Mutating a minibinder against a bacterial Fe2OG dioxygenase domain-containing protein

The starting design was a 69-residue minibinder that paired its first strand with a strand of the target, a bacterial Fe2OG dioxygenase domain-containing protein, and laid a helix and further strands against a largely hydrophobic surface. Every structure and binding effect described here was computed rather than measured.

Target sequence: MPRQRKNFIHCPESVDHYTCLINRYQTGAGMGLHQDKDEQDLGAPIVSVTLGAPITFLFGGVLRTDKPSRWLLEHGDVVVWGGVSRLYFHGVAPLGKRASHAATGAVRYNLTFRRVVG

Starting binder: MLRIYKLRAVDTSDPEYIERIRRILEDAFDGVRVRFEIIDGPTLRLTFERRPPDAGEDERRVITFDIRL

In silico complex, binder last:
């Protein structure tokens, strides 16, 4: 399992709030198919930035049992999903045994930006 | 809709890369201006600035948070 930290940003006198969730993946760490549905503003997309070691992103559909497509994410790559796909199941396969990057070693960081309405 | 941007970053401190990230965030979160910089080794600074309303109020809303890796 990755280690997580969440950064909350409060905009005074506004319903628009933002978070940046940081996940740190070590060798063998992954995240099973899940939905991001804790937020109340499902009209805003998710922006996900990968830093460090490469990882396989899994992007499914409305049902947990939908077969996910697989996408290699490398240092600096960005994934955005929203609209009809905002609630699609997604995850990442475990970080490979040989996956590394010069900037981070055998570690991947993921920055997930979301708009939250309070 | 899923969009994957294969930016092929050699160096995430590159101004061209930073500009691409800024535009992606601003497109995704309409009405927000974003500033992105690296300040101390593992710390990134992202500033989200809400675009001022057109209604004549002279208020600026700036959202800044530091990300420690």
């Amino acid at each position: 399992m990755p280690r997580q930290r969440k950064n909350f940003i409060h905009c005074p006198e506004s319903v628009d709030h933002y978070t940046c969730l940081i996940n740190r993946y070590q060798t063998g760490a992954g995240m099973g198919l899940h939905q991001d549905k804790d937020e109340q503003d499902l009209g805003a997309p998710i922006v996900s930035v990968t830093l460090g070691a490469p990882i396989t992103f899994l992007f499914g559909g409305v049902l947990r049992t939908d077969k996910p497509s697989r996408w290699l994410l490398e240092h600096g790559d960005v994934v955005v999903w929203g609209g009809v796909s905002r609630l699609y199941f997604h995850g990442v396969a475990p970080l490979g045994k040989r996956a590394s990057h010069a900037a981070t070693g055998a570690v991947r960081y993921n920055l997930t930006f979301r708009r939250v309405v309070g | 809709m899923l969009r994957i941007y294969k930016l092929r970053a050699v160096d995430t401190s590159d101004p061209e890369y930073i500009e691409r990230i800024r535009r992606i965030l601003e497109d995704a979160f309409d009405g927000v201006r974003v500033r992105f910089e690296i300040i101390d080794g593992p710390t990134l600074r992202l500033t989200f600035e809400r675009r001022p309303p057109d209604a004549g109020e002279d208020e600026r809303r700036v959202i800044t948070f530091d990300i420690r890796l």

Residues belong to the binder unless labelled as the target's. M1, R3 and Y5 made backbone hydrogen bonds with target G82, V80 and V78, and K6 formed salt bridges with target E74 and D77. L25, F29, L46, F48, F65 and I67 gathered around target F113. Each variant was made from the template, meaning the best design up to that point.

A9G with L25V made the modelled interaction much weaker. A9 had only grazed target H75 and G76, while L25 had rested on target V47 and F113. Glycine loosens a backbone and valine has less reach than leucine, but the variant could not be placed reliably, so neither mutation could be singled out.

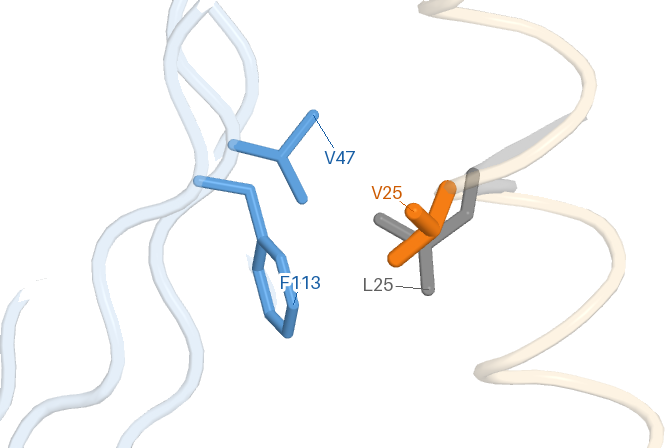
L25V beside target V47 and F113, with the old side chain in gray, the new one in orange and target residues in blue. Each close-up shows one of several predicted models, with close polar atoms joined by dashes; the text counts only contacts that most of the models share.

A28F strengthened the modelled interaction and was carried forward. The helix alanine had hardly reached target P45 and V47. Phenylalanine packed against both and against target Y18, F113 and R114, with backbone hydrogen bonds to target Y18 and R115. The ring probably filled space that a methyl group had left empty. The binder also shifted, bringing F36 onto target V49 and L111 and I38 onto target L51, while L25 left target F113.

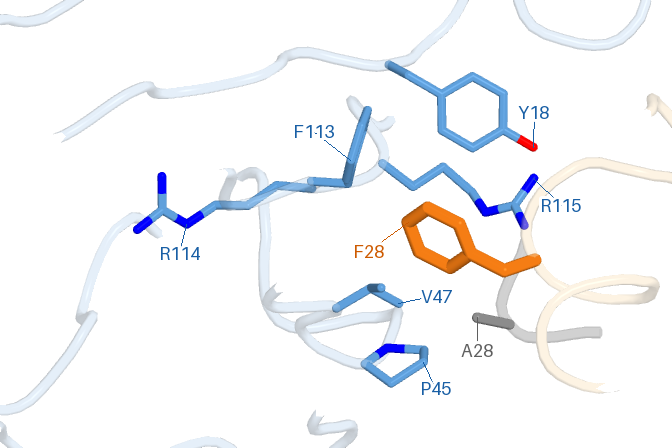
A28F among target Y18, P45, V47, F113, R114 and R115.

With V10F and R50Y together, the modelled interaction got weaker. Loop position 10 stayed at the fringe of target H75 and H101, and position 50, on the third strand, traded a glancing contact with target S14 for one with target P12. Neither ring found much to rest on, though the contacts did not explain the decline.

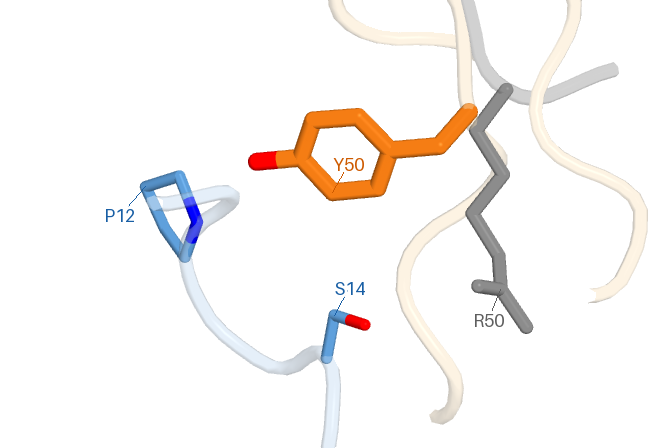
R50Y near target P12 and S14.

Y17N left the modelled interaction much weaker. This helix tyrosine had lain against target G76 and hydrogen-bonded to its backbone. The variant had no dependable placement, but asparagine was plausibly too short to supply both the packing and the bond.

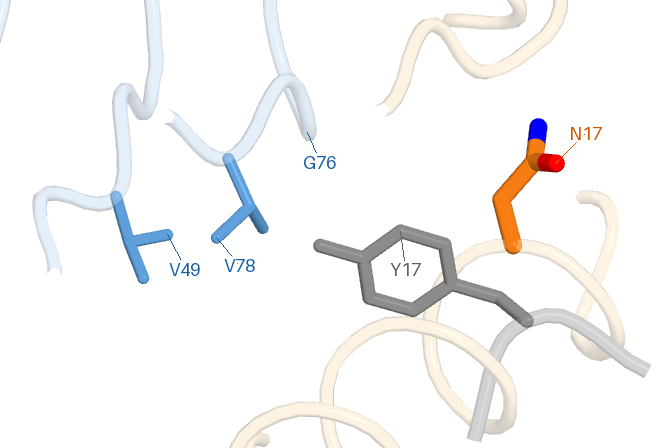
Y17N with target V49, G76 and V78.

F48M, on the third strand, weakened the modelled interaction sharply. In the template the ring lay on target C11, P12 and V15, whereas methionine met target F113 in a shifted pose. Hydrogen bonds from R8, A9 and Y17 to target D77, H75 and G76 disappeared, suggesting that the rigid ring had helped seat distant parts of the binder too.

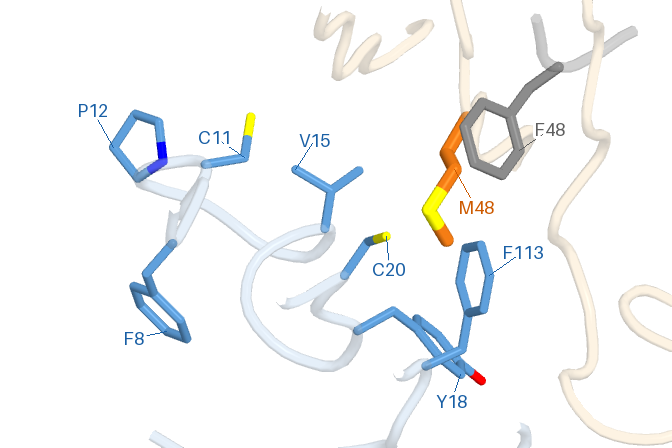
F48M with target residues including C11, P12, V15 and F113.

After L25I, the modelled interaction was much weaker. The helix side chain switched from target V47 to target F113, and F28 lost its backbone hydrogen bond to target Y18. Isoleucine matches leucine in size but branches closer to the backbone, which may have disturbed how the helix sat in this particular template.

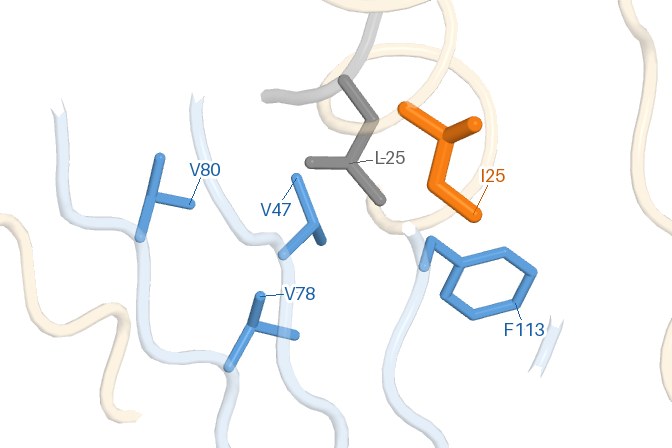
L25I alongside target V47, V78, V80 and F113.

Pairing R50Y with F65Q gave a stronger modelled interaction, and both joined A28F in the template. Y50 settled against target P12, where arginine had merely brushed target S14. On the fourth strand, position 65 exchanged packing against target F8 for a hydrogen bond to target N7. A ring suits proline and an amide suits asparagine, so either could have helped. R50Y had already appeared in a weaker variant, however, and neither mutation was tested alone.

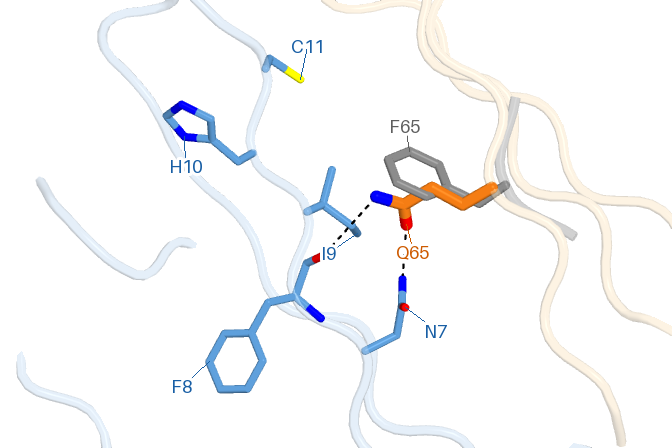
F65Q next to target N7, F8, I9, H10 and C11.

L2F plus I38A produced a much weaker modelled interaction. On the first strand, F2 kept leucine's contacts with target F59 and W71 and added target F57 and V79. On the second, alanine gave up isoleucine's hold on target L51 and Y109. F28 also came away from target Y18, F113 and R114. The lost packing may have outweighed the gain, or the larger ring may itself have displaced the binder.

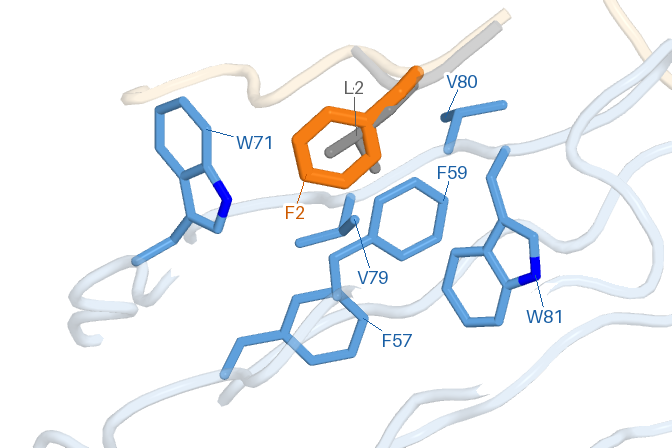
L2F with target residues including F57, F59, W71 and V79.

The modelled interaction got much weaker with Y5N. Y5 had both paired its backbone with target V78 and packed against it, and without it no trustworthy pose emerged. Asparagine offers the same backbone groups but less hydrophobic surface and a poorer preference for strands, so it may have undermined the pairing.

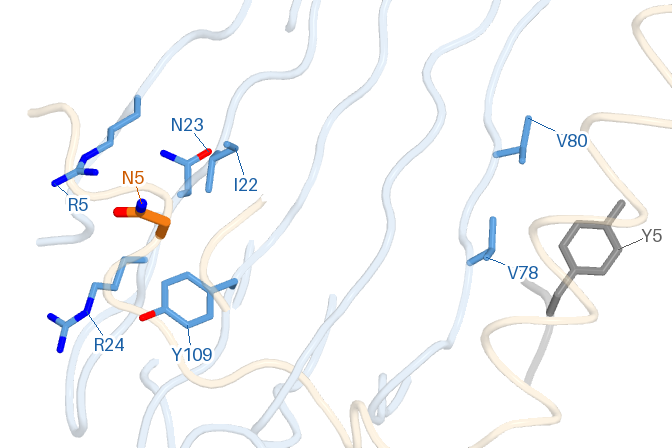
Y5N, with the variant laid onto the earlier design's pose, near target I22, V78, V80 and Y109.

L7R and L69V together greatly weakened the modelled interaction. Both sat in loops, L7 making a backbone hydrogen bond to target D77 and L69 leaning on target Y109. An arginine near an aspartate might look attractive, but the variant found no convincing placement, and the cause remained unresolved.

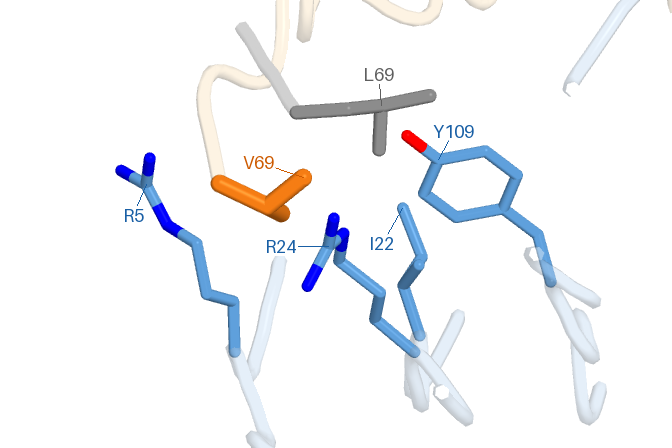
L69V near target R5, I22, R24 and Y109.

When L25I was combined with I63V, the modelled interaction got stronger, and the template took on both. This time I25 retained leucine's contact with target V47. On the fourth strand, I63 had pressed on target P12, while the smaller valine only skimmed target I9, H10 and P12. M1 and F28 gained target V80 and F29 gained target V47, although F28 left target Y18, V47 and F113. Since L25I alone had fared badly in an earlier template, its effect probably depended on I63V, the intervening mutations, or both.

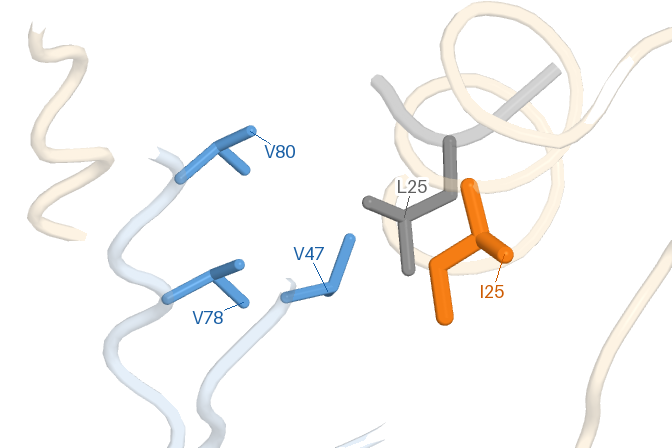
L25I beside target V47, V78 and V80.

T12V with F48M made the modelled interaction far weaker. Loop position 12 stayed on target H75. F48 had by now come to span target I9, Y18 and F113, and methionine kept only the last of these. I25 also lost target V47. The earlier single mutation made F48M the likelier cause, without clearing T12V.

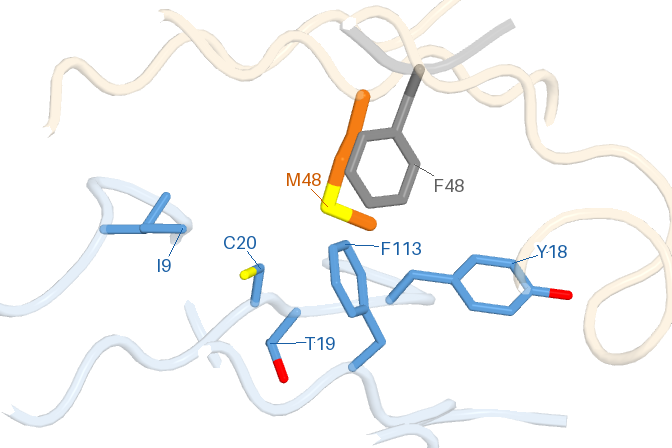
F48M among target I9, Y18, T19, C20 and F113.

V32L resulted in a much weaker modelled interaction. The loop valine had touched target Y18, and leucine reached target I9 and F113 as well. Meanwhile Y17 lost its packing and hydrogen bond at target G76, and I25 left target V47. The extra bulk apparently won local contact at the expense of the helix's fit.

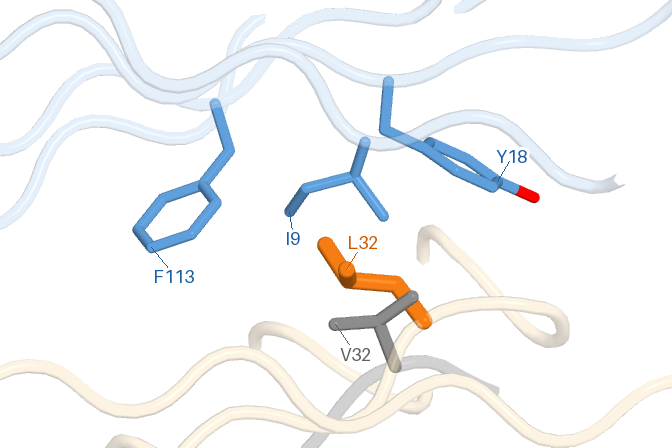
V32L, with the old binder laid onto the new pose, beside target I9, Y18 and F113.

Combining V10F and F48M weakened the modelled interaction greatly. Valine had been at the edge of target H75 and H101, and F10 made no lasting contact at all. M48 kept target Y18 and F113 but exchanged target I9 for target C20, and the binder shifted, taking I25 off target V47 and V34 off target F113. Methionine again seemed a poor substitute for the ring, though F10 may have contributed.

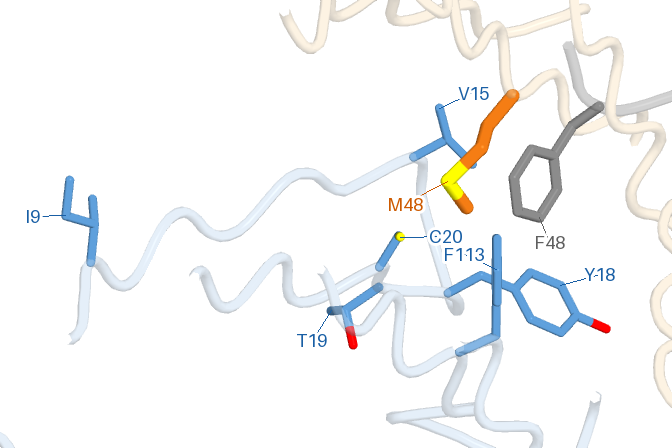
F48M with target I9, V15, Y18, T19, C20 and F113.

With L2I and R61T, the modelled interaction became much weaker. I2 stayed on target F59 and picked up target F57, V79 and W81, but lost target W71. On the fourth strand, the short, neutral threonine could not replace the salt bridge from R61 to target E13. M1 also lost its packing against target V80 and W81. Either mutation could have been responsible.

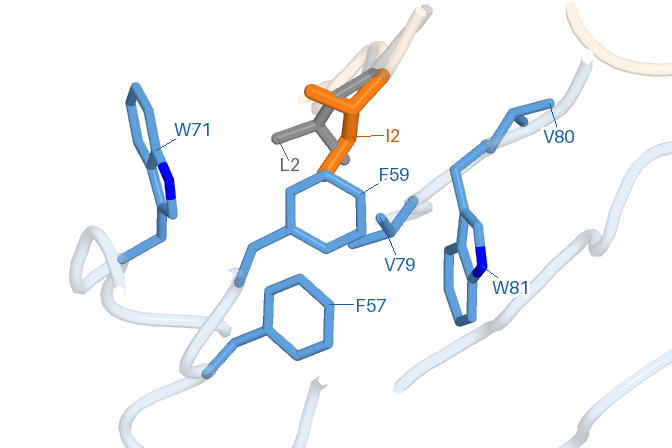
L2I among target F57, F59, W71, V79, V80 and W81.

V10F together with V32L gave a far weaker modelled interaction. F10 again had no stable partner, and L32 again spread from target Y18 onto target I9 and F113. Y17 and I25 lost the same contacts as with V32L alone, so the leucine was probably enough to account for the result.

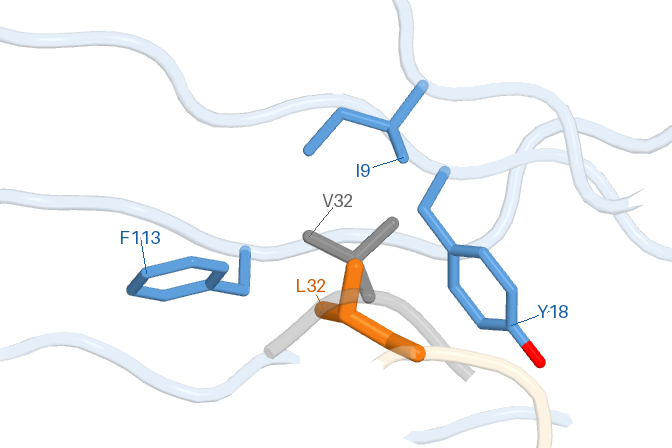
V32L near target I9, Y18 and F113, with the old binder laid onto the new pose.

The best design overall carried L25I, A28F, R50Y, I63V and F65Q. Its modelled interaction was much stronger than that of the starting design, and its interface was predicted with confidence.

Final binder: MLRIYKLRAVDTSDPEYIERIRRIIEDFFDGVRVRFEIIDGPTLRLTFEYRPPDAGEDERRVVTQDIRL

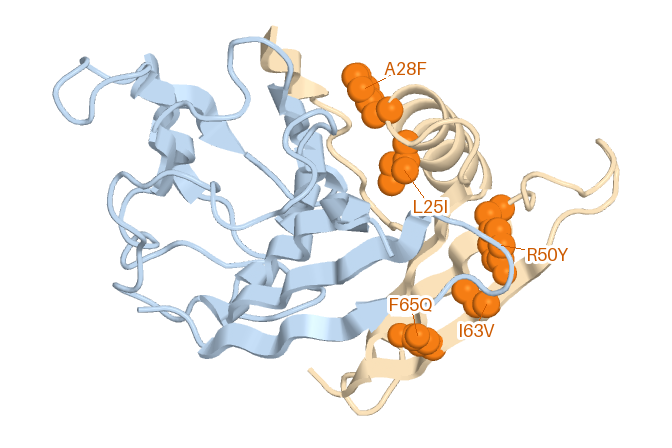
The whole final complex, with the target in pale blue, the binder in pale orange and the side chains that differ from the start as orange spheres.

For this target, the predictions favor a first strand that pairs with target V78, V80 and G82, with tyrosine at position 5 and hydrophobic residues at 2 and 4 facing target W71. The best design follows this with basic residues at 6 and 8 beside the acidic patch at target E74 and D77, and with Y17 against target G76. Across the hydrophobic surface, the predictions favor phenylalanine at 28, the only gain isolated by a single mutation, along with F29 and F48 around target Y18 and F113. Aliphatic side chains complete that surface: leucine or isoleucine at 25, depending on context, a compact valine at 32, and I38 on target L51. Toward the target's N-terminus, the favored combination puts Y50 on target P12, R61 at target E13 and Q65 at target N7, with a small valine at 63.

The predictions argue against replacing Y5 or Y17 with asparagine, swapping F48 for methionine, or enlarging V32 to leucine, and they give no support for a ring at position 10. Added bulk is best judged across the whole interface, because a side chain that touches more of the target can still cost the binder its contacts elsewhere.